The target is an actinomycete deazaflavin-dependent oxidoreductase of the nitroreductase family. The site spans a helix near its N-terminus, neighbouring strands and loops, and a helix near its C-terminus, mixing hydrophobic side chains with several arginines and lysines.

Target sequence: MATETVYIPWHRVREHTARMRETGSTEGVEVLGSPVVLLTLRGAKTGRLYYKPVMRVEDNGSYAVVASKRGASEHPTWYFSIKADPEVSLLDGTETKLCVAREVGGAERAAWWERAVKAFPSYAEYQAKTDRRFPILVLESK

Starting binder, an 83-residue helical miniprotein: MTAKELLEKQVSYVMDRHYDDLPDMIFEELIEETLEYLKTHSAEEAKEEMGKFMKDIIKDVKGISVETAMDMFKEFIEAYENQ

A model of the two together, with the target as the first chain:
């Protein structure tokens, strides 16, 4: 018992981003049993880089991020940061990709929404809490 | 309000001040893992570990003291123990 310490969960929350940055890899990093990718974003006002782990939602080399903010009535701050500076770095496995973000609508959005909910079912629960239709941004390699 | 719902409110309050935009899945992981920890550990163990965590991050958390954060967590623990 005492020789195999169960880590307190709050350490894992802090460690996801640090581990991926230190190893250069998202391999073996899971949140709620599902793989993640690590975004590097530029803050629109500060110009500072910051790192955001998100669920891995991928199709044919493109990725999607969903601006859900857990069902809040307003868009998350990062949505406006990406709209202001759409060049985003993405780490998936050991591969780092320089991407350009594009907001999608119509049938393309519907297809990505289905993939997103498959990857992280909570998106559907969040959407039910609000009349705000969550923007979806597709990240495509430059 | 359930103990889980109280924890969710408290985590949002504290962690959004620590992280400018707490990722959705990290939020959900934190809630789930805290409740799971309490299935196999005592309330006193959880309070001790939360205290260590809060002292570690306090320099990066705006507008909240370790004491306030711990008082909120103790309120959650009482709700959890009474369900």
């Amino acid at each position: 018992m005492a020789t195999e310490t169960v880590y307190i969960p709050w350490h894992r929350v802090r460690e996801h981003t640090a581990r991926m940055r230190e190893t250069g890899s998202t391999e073996g990093v899971e949140v709620l049993g599902s793989p993640v990718v690590l975004l590097t974003l530029r803050g629109a006002k500060t110009g500072r880089l910051y790192y955001k782990p998100v669920m891995r939602v991928e199709d044919n080399g493109s990725y999607a991020v969903v601006a859900s903010k857990r069902g809040a009535s307003e868009h998350p701050t990062w949505y406006f940061s990406i709209k202001a500076d759409p060049e985003v770095s993405l780490l998936d496995g050991t591969e780092t990709k320089l991407c350009v973000a594009r907001e999608v609508g119509g049938a393309e959005r519907a297809a990505w929404w289905e993939r997103a909910v498959k990857a992280f079912p909570s998106y559907a629960e969040y959407q039910a809490k609000t009349d705000r239709r969550f923007p979806i941004l597709v990240l495509e390699s430059k | 309000m359930t103990a889980k719902e109280l924890l969710e409110k408290q985590v949002s309050y504290v962690m959004d001040r620590h992280y400018d935009d707490l990722p959705d899945m990290i939020f959900e992981e934190l809630i789930e893992e805290t409740l799971e920890y309490l299935k196999t550990h005592s309330a006193e163990e959880a309070k001790e570990e939360m205290g260590k965590f809060m002292k570690d991050i306090i320099k990066d958390v705006k507008g909240i003291s370790v004491e306030t954060a711990m008082d909120m967590f103790k309120e959650f623990i009482e709700a959890y123990e009474n369900q």

All structures and binding outcomes here are computed predictions, not measurements. Mutations always refer to the binder. The starting sequence, our first parent, has no convincing placement on the target.

## Design 1

Once D24V+E33S+I57E is introduced, the predicted interaction weakens. Helix 2 loses two acids and helix 3 gains one, but neither version docks reliably, so there are no contacts to explain the drop.

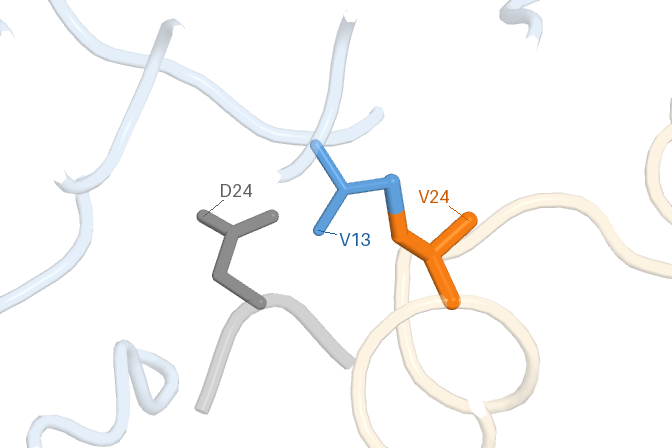
D24V near target V13, old binder superposed on the new pose; close-ups show old side chains gray, new ones orange and target residues blue. In every panel, a dashed line is a polar contact in that particular model; the text counts only contacts that most of the models share.

## Design 2

With I26V applied, predicted binding is reduced. This trims one methyl group from a helix 2 side chain. The pose remains uncertain, leaving the cause open.

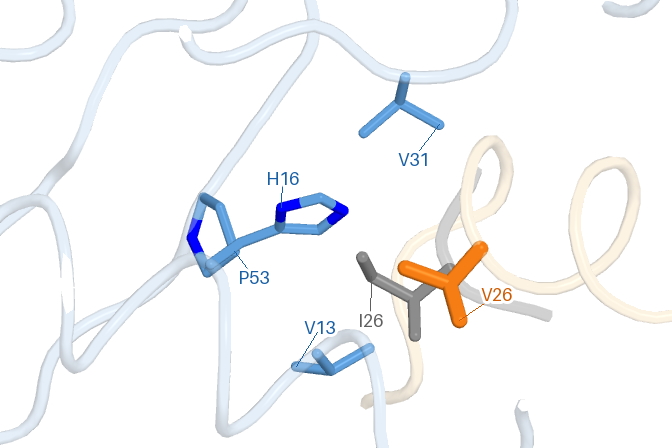
I26V with target V13, H16, V31 and P53.

## Design 3

The verdict on H41M is weaker predicted binding. Methionine replaces a polar ring in the loop after helix 2, again without a dependable pose to interpret. The starting sequence remains the parent.

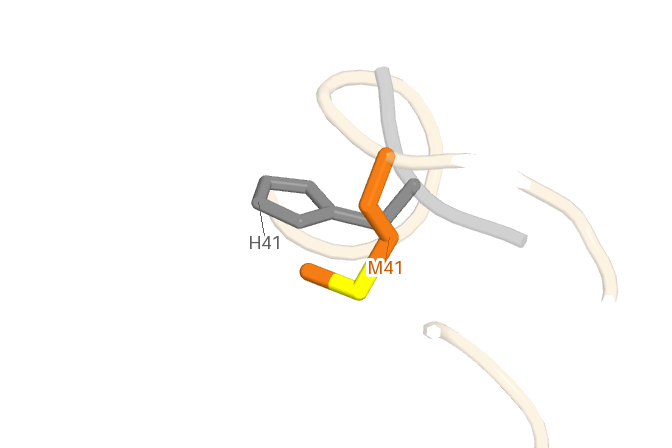
H41M, old binder superposed on the new pose, with no target residue close enough to draw.

## Design 4

Once H18Y+M25E+L30I is introduced, the modelled interaction strengthens, and a defined pose appears. Binder Y18, in the loop after helix 1, hydrogen bonds to target R14. On helix 2, I30 rests against target V13, while E25 lies against target M55, F120 and Y123 and hydrogen bonds to that tyrosine.

Glutamate plausibly suits this pocket because its methylenes cover hydrophobic surface while its tip accepts a hydrogen bond. The three mutations share the credit, and this becomes the parent sequence.

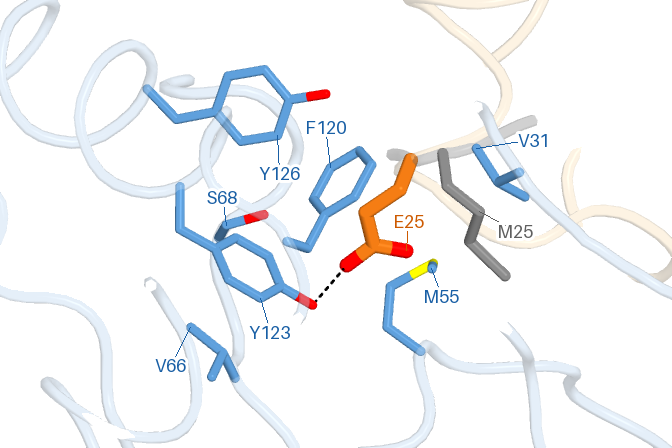
M25E with target M55, F120, Y123 and Y126.

## Design 5

With D16N+E25D+D56S applied, predicted binding falls sharply and the pose becomes unreliable. In the parent, binder D16 and D56 form salt bridges with target R70 and R14 respectively. Both charges are removed, and the shorter aspartate at 25 may not reach target Y123.

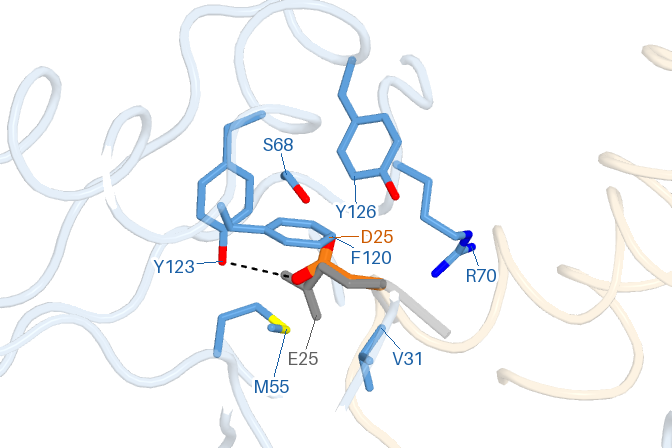
E25D with target M55, F120 and Y123.

## Design 6

The verdict on Y18L+F27D+I30A is reduced binding in the model, with no clear docking. Leucine cannot make binder Y18's hydrogen bond to target R14, aspartate removes the ring lying against target R70, and alanine offers target V13 less surface. Any of these could contribute.

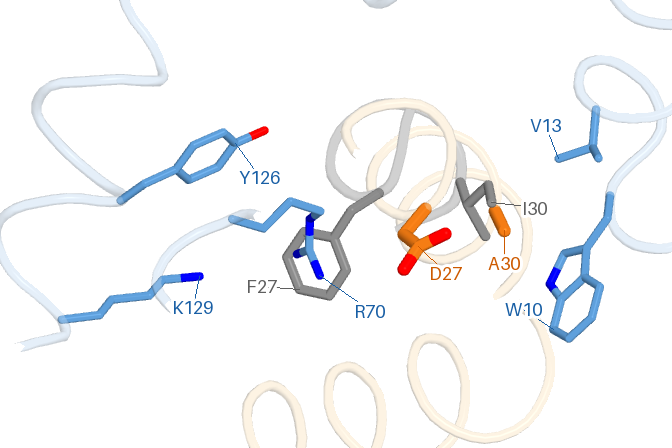
I30A and F27D with target W10, V13 and R70.

## Design 7

Once E25R+I26V+E32R is introduced, the computed interaction weakens and the placement turns uncertain. In the parent, binder E25 bonds to target Y123, I26 contacts target V31, and E32 only grazes target L32. Two acid-to-arginine swaps probably suit this basic site poorly.

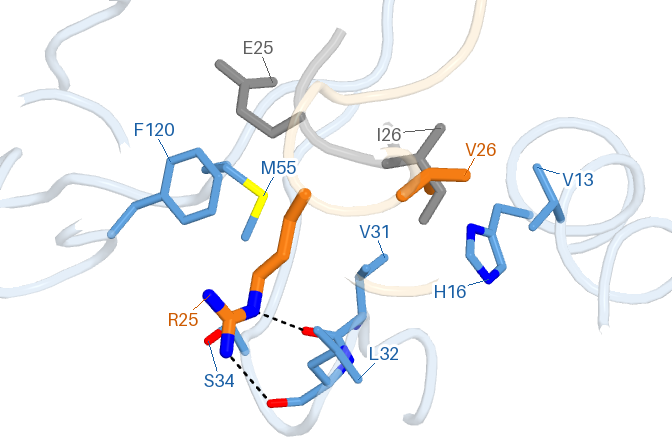
E25R and I26V with target V13, V31, M55 and F120.

## Design 8

With S12E applied, predicted binding is roughly maintained. The helix 1 serine only brushes target R70, whereas glutamate forms a salt bridge with it. However, binder D16 and D24 lose their own bridges to that arginine, so it seems merely to change partners. The mutation is not kept.

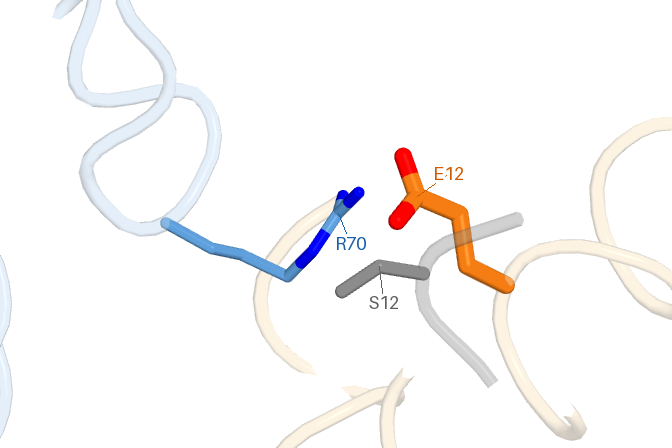
S12E with target R70.

## Design 9

The verdict on F27Q+A46Q+D60Y is much weaker predicted binding, without a settled pose. Binder A46 has no consistent contact to lose, so the likelier costs are the F27 ring against target R70 and the salt bridge from D60, on helix 3, to target R14.

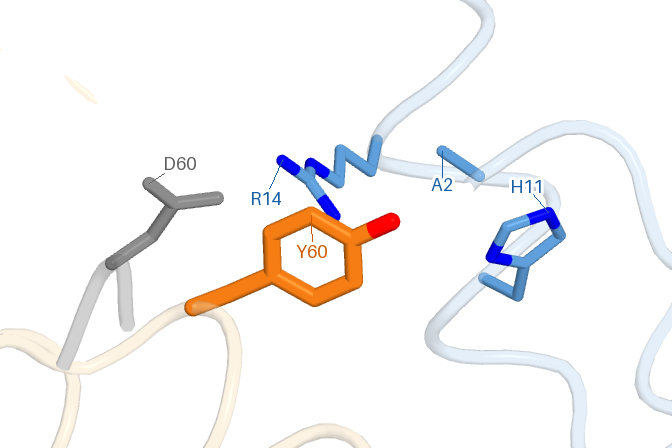
D60Y, superposed on the parent's pose, with target H11 and R14.

## Design 10

Once Y19A+E25R+A46V is introduced, the predicted interaction weakens and docking becomes doubtful. Neither binder Y19 nor A46 touches the target steadily in the parent. Suspicion falls on E25R, which reverses the charge beside target Y123, although it is not tested alone.

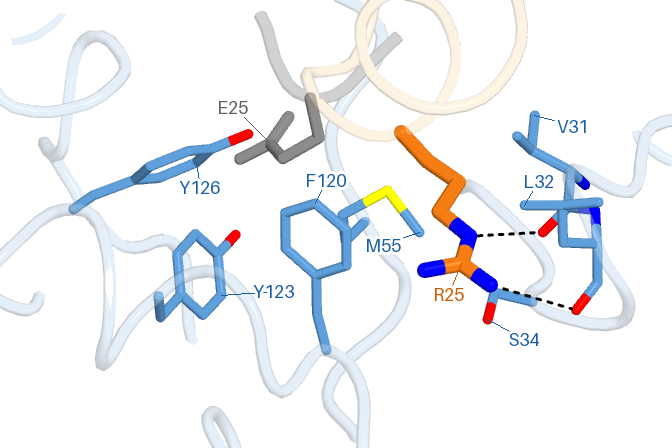
E25R with target M55, F120, Y123 and Y126.

## Design 11

With F27L+T34R+D56E applied, modelled binding is reduced and the pose is no longer secure. Leucine lacks the flat face that binder F27 presents to target R70. Arginine replaces a small helix 2 threonine that hydrogen bonds to target W10, and may crowd it. D56E keeps the charge that pairs with target R14 but lengthens its tether.

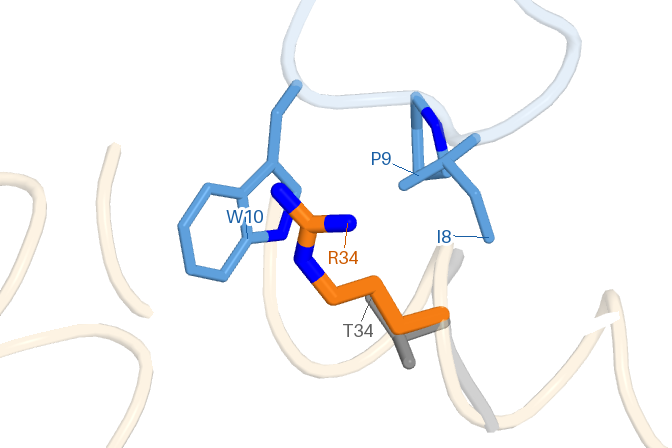
T34R, superposed on the parent's pose, with target I8, P9 and W10.

## Design 12

The verdict on V11E+D56Y+D60K is a large predicted loss of binding, with no trustworthy pose. Binder V11 makes no regular contact in the parent, but both aspartates pair with target R14. Removing them and placing a lysine there could turn attraction into repulsion.

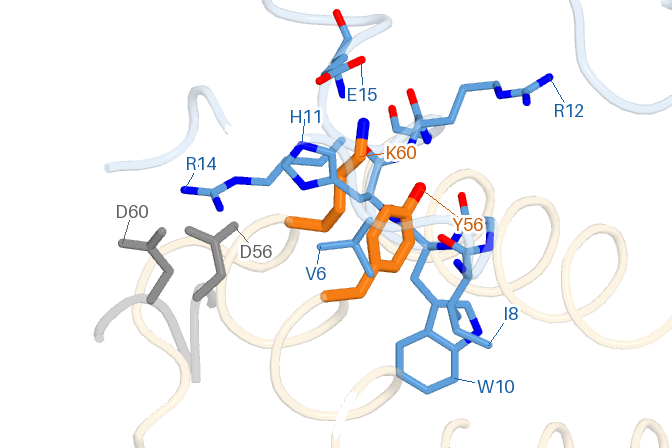
D56Y and D60K, superposed on the parent's pose, with target W10, H11 and R14.

## Design 13

Once L22V+P23I+A46V is introduced, the predicted interaction strengthens greatly. In the binder's loop, P23 touches only target P53, whereas I23 reaches across target V31, V36, P53, V54 and M55. Binder V22 keeps leucine's contact with target V13 and its backbone hydrogen bond to target K52. V46 just skims target V6 and I8.

Filling that hydrophobic patch with isoleucine is the likeliest explanation, though the mutations are not separated. The interface also shifts. Binder M15 and Y18 now lie against target W10, and Y19 against target R14. Meanwhile, binder T34 loses its hydrogen bond to target W10, Y37 its contact with target I8, and D56 its bridge to target R14. This is the new parent sequence.

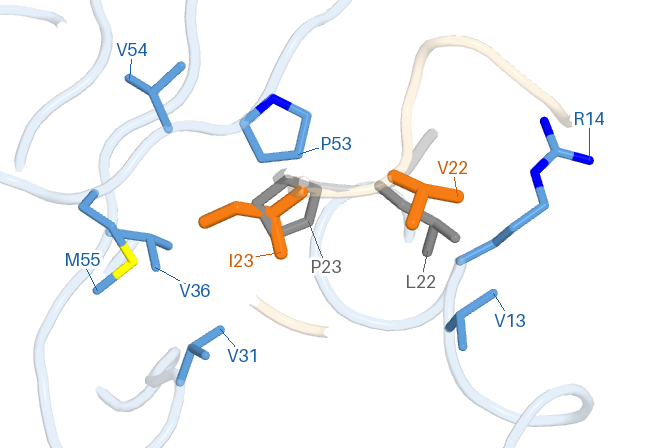
P23I and L22V with target V13, V31, V36, P53 and M55.

## Design 14

With S12G+D24Q+E29M applied, computed binding drops steeply and the docking loses definition. Binder D24 bridges target K52 and R70 in the parent, while E29 pairs with target R12 and hydrogen bonds to the backbone of target L32. Neutral replacements cannot form those salt bridges. S12 scarcely meets target R70, but glycine may loosen helix 1.

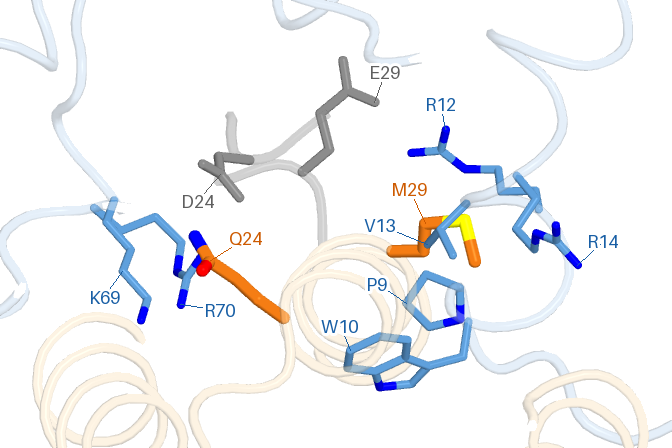
E29M and D24Q, superposed on the parent's pose, with target R12, K69 and R70.

## Design 15

The verdict on V22I is improved predicted binding. The loop residue retains its contact with target V13 and its backbone bond to target K52, and now also rests against target R14. The extra methyl group probably lets it reach the arginine's aliphatic stem. This single mutation is carried into the parent sequence.

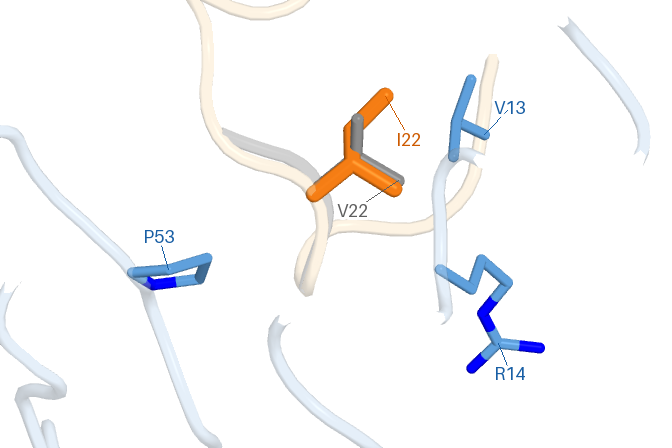
V22I with target V13, R14 and P53.

## Design 16

Once D16T+D21F+T34V is introduced, the modelled interaction weakens greatly, leaving no firm placement. Binder D16 and D21 pair with target R70 and R14 respectively in the parent, and D21 also touches target T17 and makes a backbone hydrogen bond with it. Losing these charges probably matters more than changing T34, which only brushes target P9.

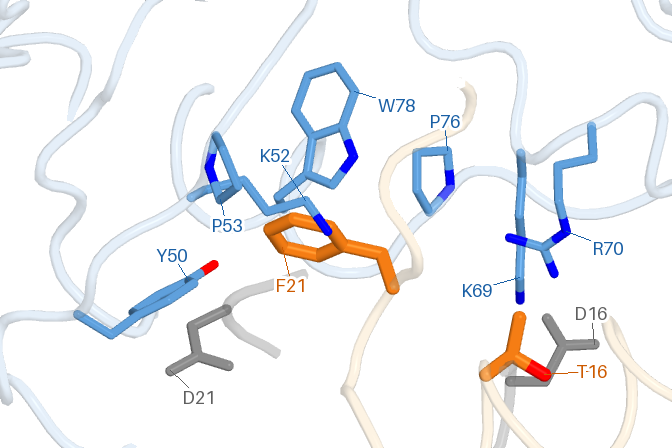
D21F and D16T, superposed on the parent's pose, with target Y50, K52 and R70.

## Design 17

With Y18F applied, predicted binding is greatly reduced. The tyrosine nestles against target W10, V13 and R14, whereas phenylalanine hardly reaches R14. Binder D20, D21 and I22 also lose their packing against target Y50, T17 and R14 respectively.

Only a hydroxyl has gone, so it seems to help seat the whole loop. The hydrogen bond seen in design 4 is not evident in this parent, which leaves the mechanism uncertain.

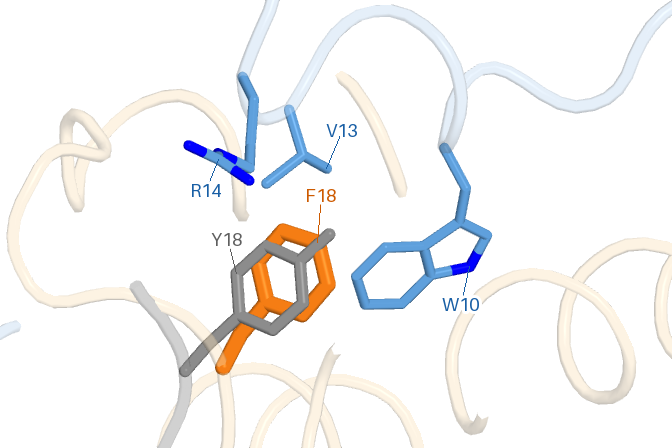
Y18F with target W10, V13 and R14.

## Design 18

The verdict on S12N+E25S+E33I is far weaker predicted binding, with an indeterminate pose. Serine is probably too short to replace binder E25 against target M55, F120 and Y123. Isoleucine cannot reproduce binder E33's hydrogen bond to target Y7 or its salt bridge with target R12. S12 has only its glancing contact with target R70 to lose.

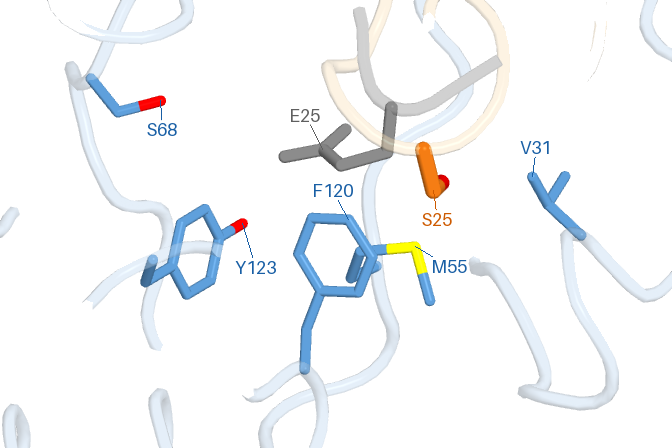
E25S with target M55, F120 and Y123.

## Design 19

Once V11L+I22L+F27I is introduced, the predicted interaction weakens markedly, although the binder still docks. Binder positions 11 and 27 still touch target W10 and R70 respectively. L22 keeps target V13 and the backbone bond to target K52 but misses target R14, suggesting that isoleucine's shape matters.

Binder Y18 leaves target W10, and M15 and D16 leave target R70. New contacts from binder S12 to target R70, D16 to target K69 and E25 to target Y126 apparently do not compensate. No single mutation can be blamed.

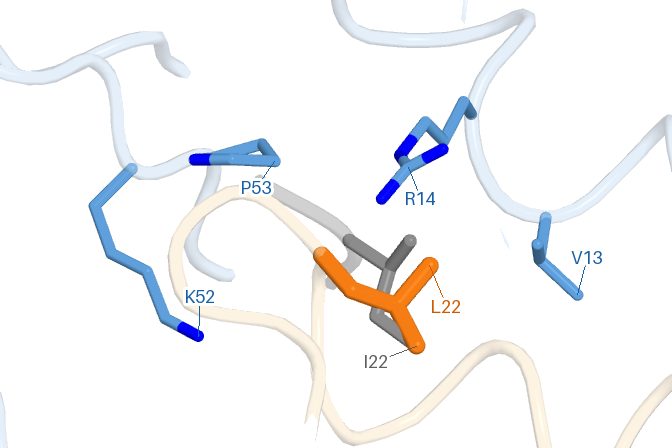
I22L with target V13, R14, K52 and P53.

## What the target asks of a binder

The best sequence is design 15, carrying H18Y+L22I+P23I+M25E+L30I+A46V. It is confidently placed and predicted to bind far better than the start.

Final binder: MTAKELLEKQVSYVMDRYYDDIIDEIFEEIIEETLEYLKTHSAEEVKEEMGKFMKDIIKDVKGISVETAMDMFKEFIEAYENQ

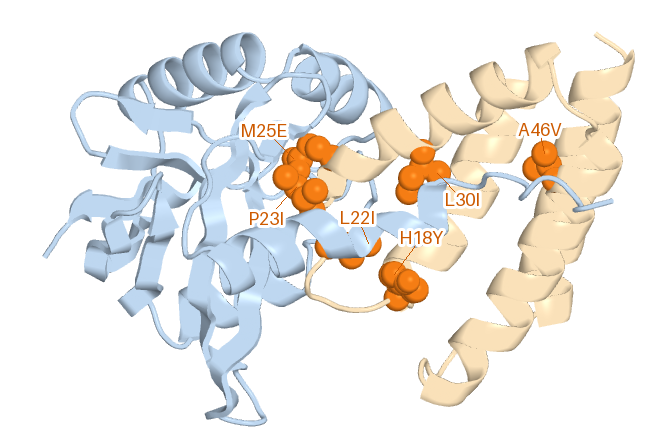
The final complex, target pale blue and binder pale orange, with side chains that differ from the start as orange spheres.

The predictions favor an interface centred on the binder's first loop and helix 2. Single mutations give the clearest evidence: tyrosine over phenylalanine at 18, and isoleucine over valine at 22, both beside target V13 and R14. Grouped mutations support isoleucine at 23 for the hydrophobic patch around target V31 and M55, and glutamate at 25 for the pocket at target F120 and Y123.

Hydrophobic binder residues V11, V14, M15, I30, M50 and F53 surround target W10, while I26 meets target V13 and F27 lies against target R70. Around them, the model favors acids facing the target's basic residues: binder D16 and D24 for target R70, D24 also for target K52, D21 for target R14, and E29 and E33 for target R12.

The predictions argue against neutralizing or reversing those charges, shortening binder E25 or removing the Y18 hydroxyl. Adding another acid beside an arginine that already has partners brings no clear predicted gain.